Engineer: Which surface of the Htaa protein from Modestobacter roseus does this 63-residue minibinder cover?
The target sequence is MSGTPLSPARPGPVALPALRWGVKASFLRYLARMPDGRCSVTDGADVAADRTFSFSPDGTWHLDPSVGAAVHRFRGDVRFSGHHGLLFVRIADPVLEVRGPGGVLSICGAPVDAGPPRRLPLLTFDLAPPLHPDDPGVCGHGVRARLTSAGAEVFDLVYPEGESLDDLAFPPPPAALRTAIDPPRRGRPTP
The starting binder is MKYIYEVEIINRKTGKKRIDIYWDEADDPDDPDIDIDVDDDDGDYTIFIFNFENGKLLGVIIK

Folding the sequences together gives this model.
């Protein structure tokens, strides 16, 4: 006996607008071994059903001439702590910057001294060509991410620079923007 | 044995949500004794406690 519902539940948009990231399972296990390991998720971040963190969109993809890239901002604050505050990792308000096939995820750094907060490059990634950009949960699916030098410092050197962390998932840049963000080759003749 | 709990704290006045994830020892994983911090002692909060791994609702606290 098989039957299709006569009035199925109203489907919502299948594209997921959030940035999703699980960080890394070994990091979460590391926190679990601490007597006081804790994570807080606020300010537009959430925990998805698959136990990854999600960061809500803050606008859409756009070209930003001051950065020279396609940019997508997100909101949210995910904090990890343990060892009576000696371990503290904050992932806040991530921003994707895409130039050609490559990209950087940056975060808002907390000031250590009296200086102002600054953007810290956390991860580098390479865009995979989207097979089905409208497919549910496949926006930027399987985007491999590696820690930058600054990212390794954010994680208190638990992982070295270049370490692979969990894949990113995010809505890919629109096709028109992807075409526009290929930089001109240096050898191109000027008119 | 440590278990993972997701605590959703909703400020009813502002509608803002915070999620805290705790790793805590319990004799019964469905009956945790979690000390939950809220930002404003005078606020109105609805607090949901879930098993993180399977999403089972374990408790609701109204403050």
């Amino acid at each position: 006996m098989s039957g299709t519902p006569l009035s199925p539940a109203r489907p919502g948009p299948v594209a997921l607008p959030a940035l999703r990231w699980g960080v890394k399972a070994s990091f979460l296990r590391y926190l679990a071994r601490m007597p006081d390991g804790r994570c807080s998720v606020t300010d537009g971040a959430d925990v998805a059903a698959d136990r990854t963190f999600s960061f809500s969109p803050d606008g859409t993809w756009h070209l930003d001439p001051s950065v020279g890239a396609a940019v997508h901002r997100f909101r949210g604050d995910v904090r990890f702590s343990g060892h009576h505050g000696l371990l503290f990792v904050r992932i806040a308000d991530p921003v994707l910057e895409v130039r050609g096939p490559g990209g950087v995820l940056s975060i808002c750094g907390a000031p250590v001294d009296a200086g102002p907060p600054r953007r810290l490059p956390l991860l580098t990634f390479d865009l995979a060509p989207p097979l089905h950009p409208d497919d549910p949960g496949v926006c930027g699916h399987g985007v491999r991410a590696r820690l930058t030098s600054a990212g390794a410092e954010v994680f208190d050197l638990v992982y070295p620079e270049g370490e692979s962390l969990d894949d990113l998932a995010f809505p890919p840049p629109p096709a028109a923007l992807r075409t526009a963000i290929d930089p001109p080759r240096r050898g191109r003749p000027t008119p | 044995m440590k278990y993972i709990y997701e605590v959703e704290i909703i400020n009813r006045k502002t509608g803002k949500k915070r999620i805290d994830i705790y790793w805590d020892e319990a004799d019964d994983p469905d009956d945790p004794d979690i000390d939950i911090d809220v930002d404003d002692d005078d606020g109105d909060y609805t607090i949901f406690i879930f098993n993180f791994e399977n999403g089972k609702l374990l408790g609701v606290i109204i403050k």

Analyst: It covers an exposed strand, a neighbouring helix and nearby loops. The binder's second strand pairs with that target strand, backbone to backbone. Every structure and outcome here is predicted, and none is measured.

Engineer: Binder Tyr22 rests against target Arg38. Is Tyr22Gly likely to gain or lose affinity?

Analyst: Likely to lose it, and no reliable pose emerges. Glycine probably gives up the ring's contact with arginine and loosens the pairing strand.

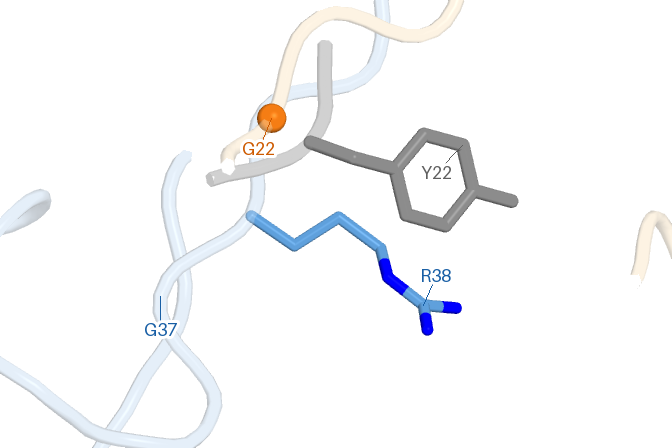
Tyr22Gly, overlaid on the earlier pose near Gly37 and Arg38, with the old side chain gray, the new orange and target residues blue. Each close-up shows one of several predicted models, with close polar atoms joined by dashes; the discussion ignores those that don't recur across predictions.

Engineer: Ile21 pairs with target Cys39, while Trp23 touches target Leu31, Ala32 and Gly37 through Cys39. Would Ile21Leu/Trp23Tyr be preferred over the current lead?

Analyst: No, the lead is predicted to bind far better. The mutant's placement is uncertain. Leucine favors strands less and tyrosine covers less surface, so either could be responsible.

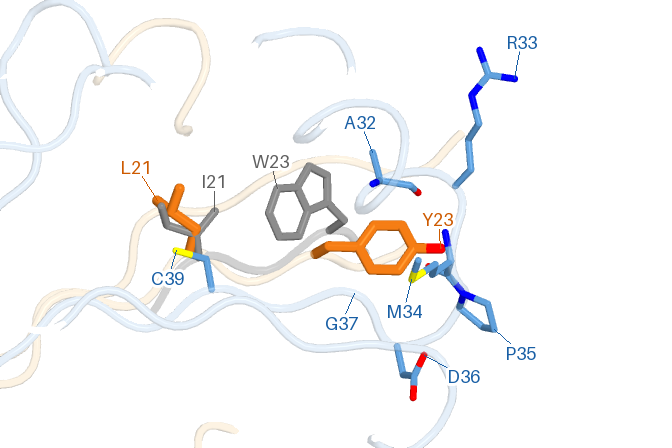
Ile21Leu/Trp23Tyr, overlaid on the earlier pose near Ala32 through Gly37 and Cys39.

Engineer: Met1 has no steady target contact, and Glu6 grazes target Val47. Does Met1Pro/Glu6Trp gain or lose affinity?

Analyst: It loses predicted affinity, with no dependable pose. A bulky tryptophan may fit poorly at this edge, though the replacements aren't separated.

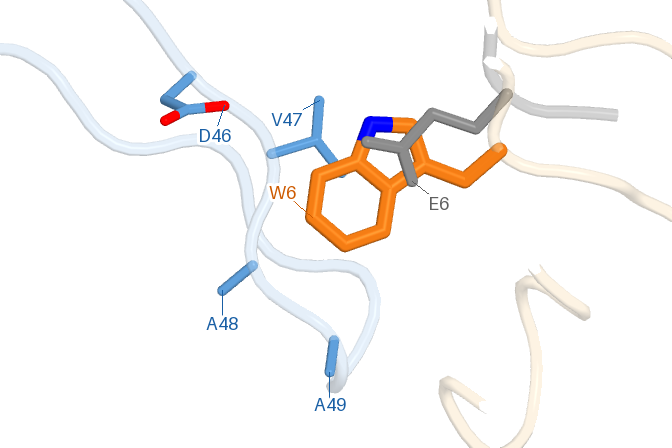
Glu6Trp near target Asp46 through Ala49.

Engineer: Ile4, in the first strand, makes no lasting target contact. How is Ile4Glu likely to fare?

Analyst: It likely gains affinity and becomes the lead. Glu4 lies against target Arg51 and forms a salt bridge, an attraction between opposite charges that plausibly explains the gain. Elsewhere, binder Asp20 gains a hydrogen bond to target Ser40, while binder Lys17 loses its salt bridge to target Asp46.

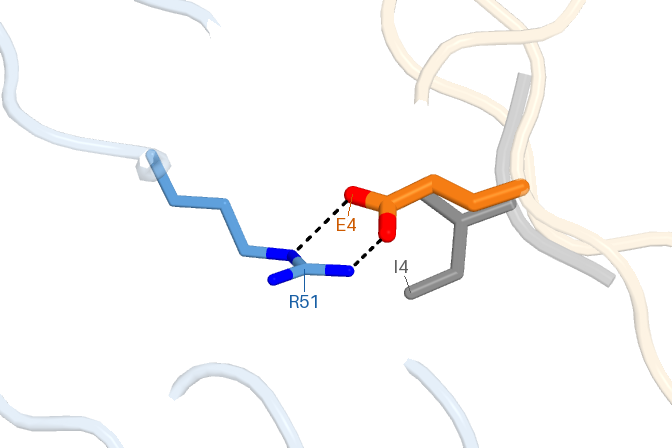
Ile4Glu beside target Arg51.

Engineer: Lys2 hydrogen-bonds to the backbone of target Ala32 and Met34, and Phe50 has no steady partner. Would Lys2Glu/Phe50Tyr be preferred?

Analyst: No, the lead is expected to bind far better, and the mutant has no convincing pose. Lysine can donate hydrogen bonds to backbone carbonyls near the helix end, whereas glutamate cannot. That is a possible cause, though not an isolated one.

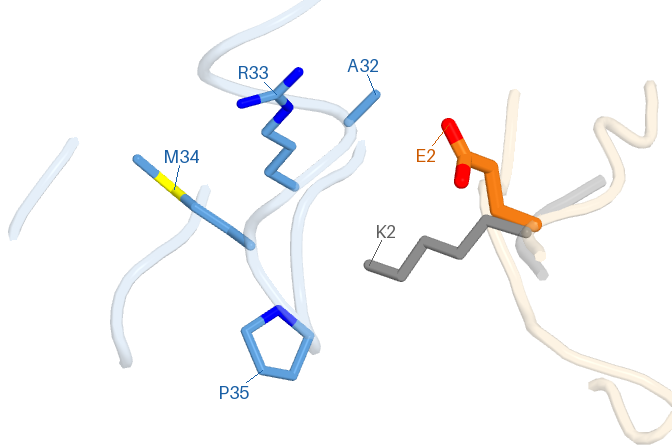
Lys2Glu near target Ala32 through Pro35.

Engineer: Glu4 bridges to target Arg51. Tell me whether Glu4Trp gains or loses affinity.

Analyst: It loses affinity in the prediction. Trp4 reaches target Leu28 and Ala32 instead, the binder shifts, and its Lys2 and Asp20 lose their hydrogen bonds. Some earlier contacts with target Asp46 return, but apparently neither they nor the hydrophobic contact compensate.

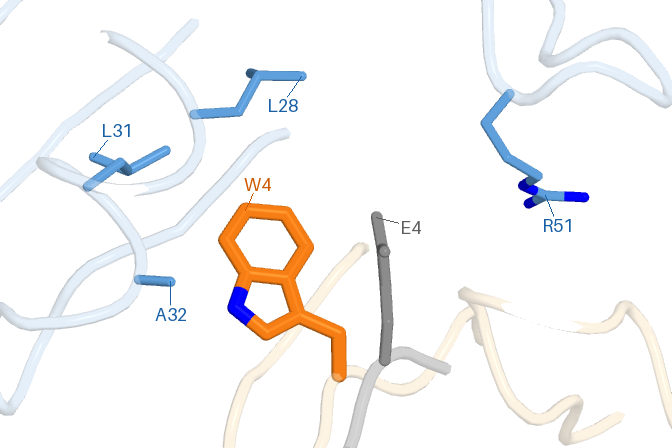
Glu4Trp among target Leu28, Leu31, Ala32 and Arg51.

Engineer: Asp20 hydrogen-bonds to target Ser40. Assess Asp20His.

Analyst: A large loss is likely, and the pose becomes unreliable. Histidine is bulkier and lacks the negative charge, which may suit a spot beside target Ser40 and Arg38 poorly.

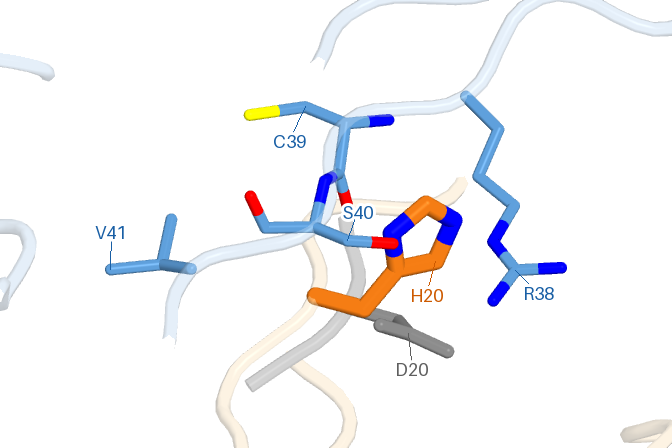
Asp20His, overlaid on the earlier pose beside Arg38 through Val41.

Engineer: Neither Phe50, in the third strand, nor loop residue Asn54 holds a target contact. Would Phe50Tyr/Asn54Thr be preferred?

Analyst: Yes, it is predicted to bind better, and both carry forward. Tyr50 settles against target Arg10, while Thr54 has no steady partner. The new contact may help, but the credit can't be divided. Tyr50 being acceptable here also points toward Lys2Glu as the earlier problem.

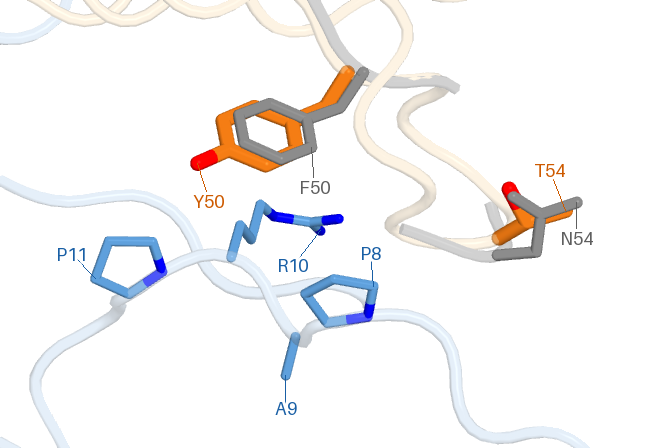
Phe50Tyr/Asn54Thr with target Pro8 through Pro11.

Engineer: Val60, in the fourth strand, has no regular contact with the target. Does Val60Ile gain or lose?

Analyst: It loses predicted affinity. Ile60 makes no steady contact either, so the interface offers no explanation. The extra carbon might disturb the binder's own packing.

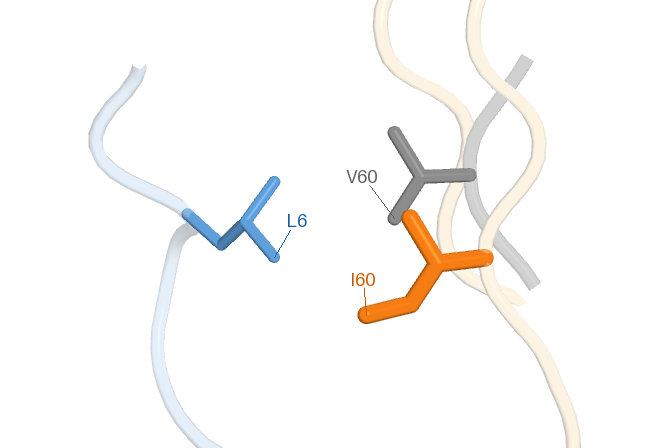
Val60Ile near target Leu6.

Engineer: Glu4 bridges to target Arg51, and Lys17 now has a backbone hydrogen bond to target Thr42. What is likely for Glu4Asp/Lys17Asn?

Analyst: A large loss of affinity. Both interactions survive, although binder Tyr50 leaves target Arg10. The contacts hardly account for such a drop. Aspartate's shorter reach or the loss of lysine's charge could contribute.

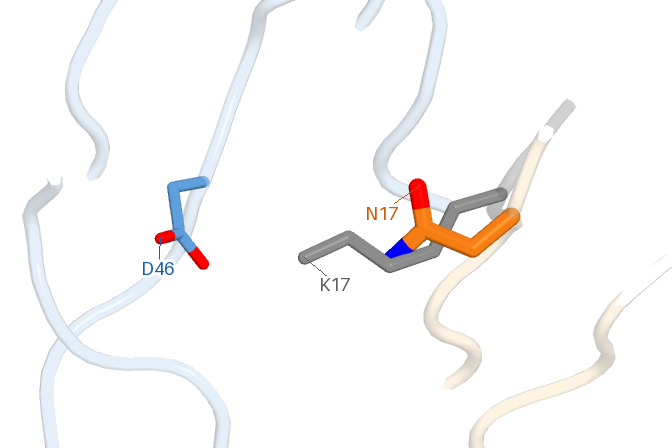
Lys17Asn near target Asp46.

Engineer: Glu8 brushes target Pro11, and loop residue Glu53 currently has no steady partner. Would Glu8Asp/Glu53Asp be preferred?

Analyst: Yes, it is modelled to bind better and becomes the lead. Asp53 adds a second salt bridge to target Arg51, Asp8 has no lasting contact, and Tyr50 comes off target Arg10. The shorter acid at 53 may place its charge better, though Asp8 could contribute too.

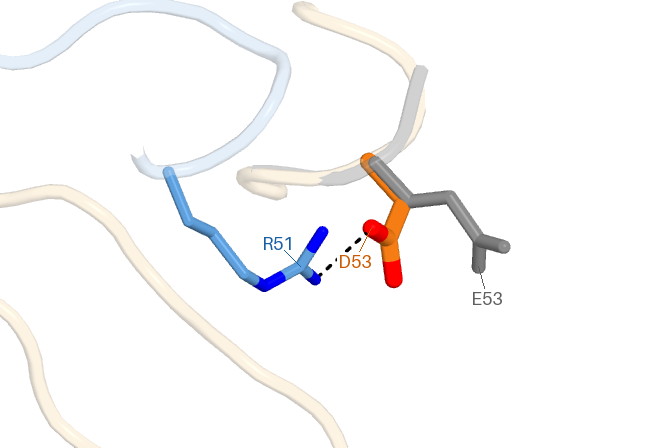
Glu53Asp beside target Arg51.

Engineer: Gly43 sits in a loop with no steady target contact. Does Gly43Ala gain or lose affinity?

Analyst: Neither; predicted affinity is about unchanged, so the lead stays. Ala43 also makes no contact, and the loop seems to tolerate a methyl group.

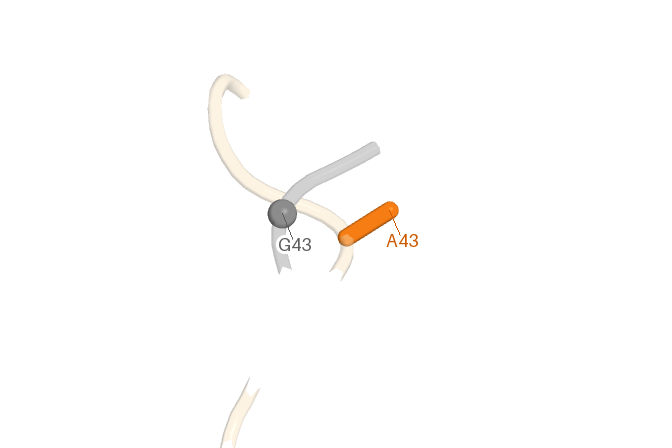
Gly43Ala, with the old binder overlaid on the new pose and no target residue close enough to draw.

Engineer: Asp37 only skims target Arg38, and Val60 has no steady partner. Assess Asp37Glu/Val60Ile.

Analyst: Likely to lose a great deal of affinity, with no trustworthy pose. Ile60 is suspect because it is unfavorable alone, but this pair can't clear Glu37.

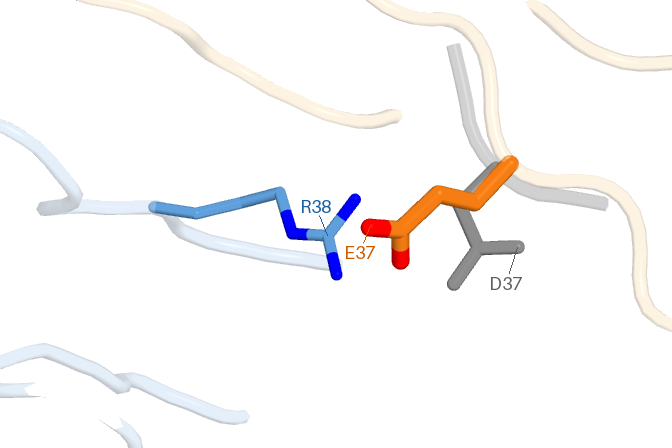
Asp37Glu, overlaid on the earlier pose beside Arg38.

Engineer: Arg18 lies on target Thr42, close to the like charge of target Arg38. Asp20 now bridges to that arginine and hydrogen-bonds to target Ser40. Would Arg18Leu/Asp20Ser be preferred?

Analyst: No, the lead is predicted to bind far better, and the mutant's placement is unresolved. Any relief of repulsion seems outweighed. Losing the acid at 20 fits the histidine result, though Leu18 may also cost something.

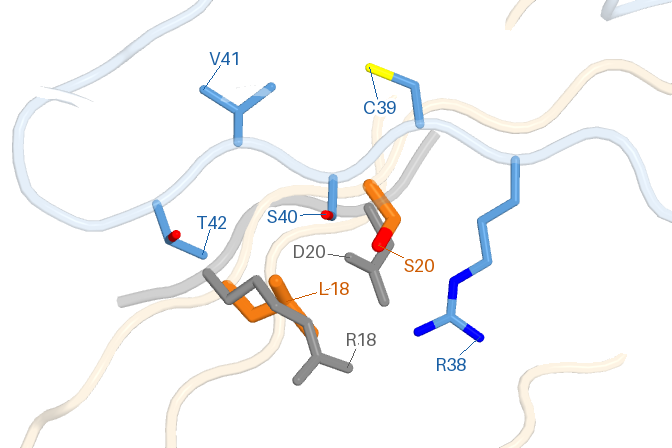
Arg18Leu/Asp20Ser along target Arg38 through Thr42.

Engineer: Lys17 bonds to target Thr42 through the backbone. Tell me whether Lys17Tyr gains or loses.

Analyst: It loses heavily in the prediction, leaving no reliable pose. A backbone bond doesn't explain that side-chain preference. Both tyrosine and the earlier asparagine remove a positive charge near target Asp46, which may matter even without a steady salt bridge.

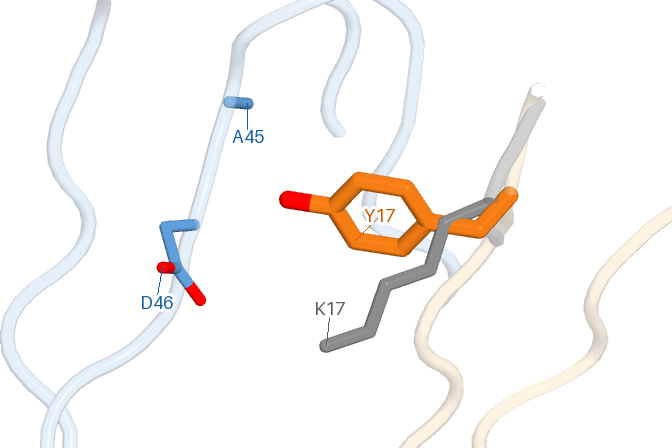
Lys17Tyr, overlaid on the earlier pose near Ala45 and Asp46.

Engineer: Neither Met1 nor Asp24, in the second strand, keeps a target contact. What is likely for Met1Pro/Asp24Leu?

Analyst: A gain in affinity, so both carry forward. Neither new residue contacts the target steadily, leaving the gain unexplained. Leucine suits strands better than aspartate and might steady the one holding binder Trp23. Pro1 being acceptable here makes Glu6Trp the likelier cause of the earlier loss.

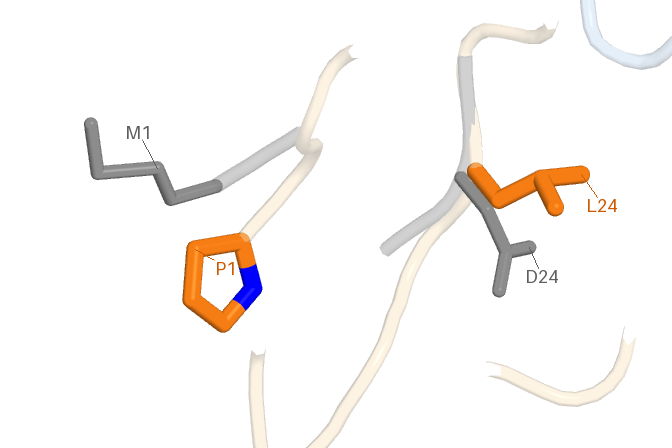
Met1Pro/Asp24Leu, with no target residue close enough to draw.

Engineer: Asp37 grazes target Arg38, and loop residue Asp41 has no steady partner. Would Asp37Glu/Asp41Glu be preferred?

Analyst: No; neither it nor the lead is predicted to bind better, so the lead stays. The longer Glu37 forms a salt bridge with target Arg38, while Glu41 stays free. An exposed bridge may earn little, because water already accommodates both charges.

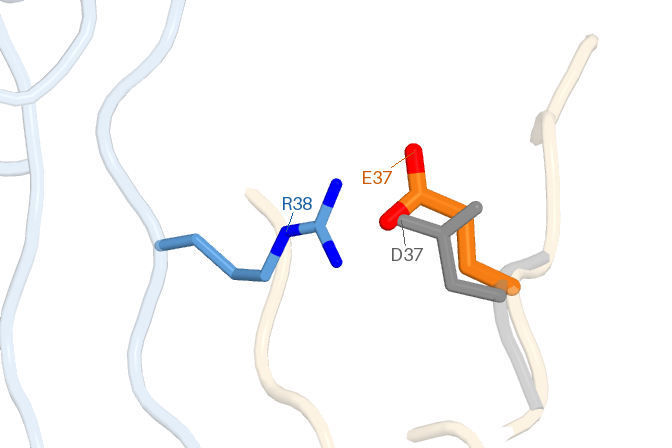
Asp37Glu beside target Arg38.

Engineer: Gly43 and Val60 still lack steady target contacts. Does Gly43Ala/Val60Ile gain or lose?

Analyst: It loses substantially in the prediction. Neither replacement gains a contact, but the pose shifts, and binder Glu6, Ile19 and Ile21 lose their packing against target Arg10, Val47 and Cys39, respectively. Ala43 alone is neutral, so Ile60 is the likelier cause, perhaps acting through the fold.

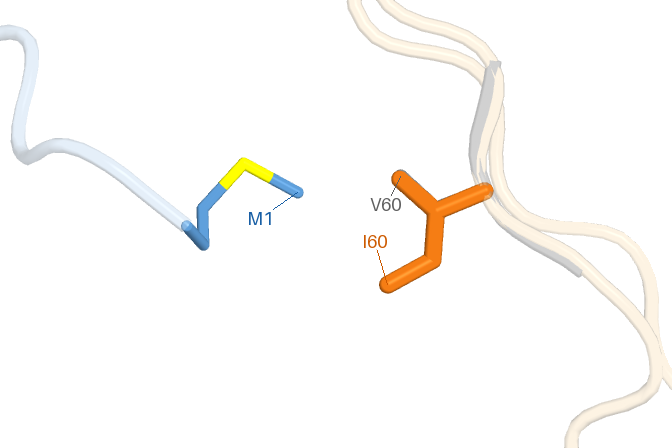
Val60Ile near target Met1, with the old binder overlaid on the new pose.

Engineer: Which design is best overall?

Analyst: The one carrying Met1Pro/Ile4Glu/Glu8Asp/Asp24Leu/Phe50Tyr/Glu53Asp/Asn54Thr. It is predicted to bind far better than the start, with a confidently modelled interface.
Its sequence is PKYEYEVDIINRKTGKKRIDIYWLEADDPDDPDIDIDVDDDDGDYTIFIYNFDTGKLLGVIIK

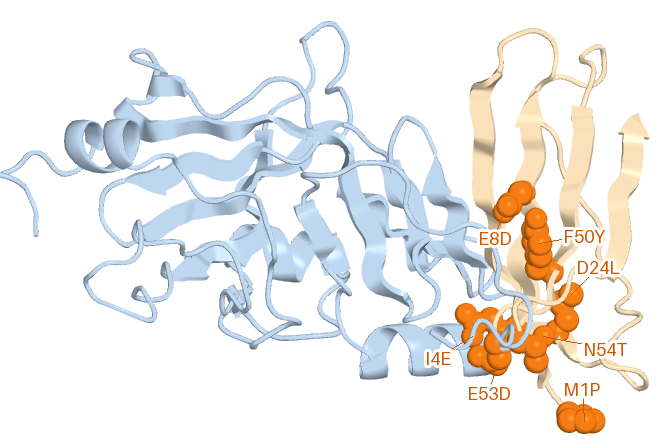
The whole final complex, with the target pale blue, the binder pale orange and side chains that differ from the start as orange spheres.

Engineer: What does this target want from a binder?

Analyst: The predictions favor a paired strand, with binder Ile19 and Ile21 making backbone hydrogen bonds to target Val41 and Cys39. Along it, they favor a small acid at 20 beside target Ser40, an aromatic ring at 22 against target Arg38, and the broad Trp23 reaching target Leu31 and Ala32.

Around that strand, they favor acids facing target arginines: Glu4 and Asp53 at Arg51, and Glu6 at Arg10. Binder Phe52 lies against both arginines, and Lys2 donates hydrogen bonds near the target's helix end. Of the retained replacements, only Glu4 shows its benefit alone.

The predictions argue against glycine at binder position 22, tryptophan at 4 and probably 6, an acid at 2, and replacing Lys17 or Asp20. They also disfavor isoleucine at 60, even though that position makes no steady contact with the target.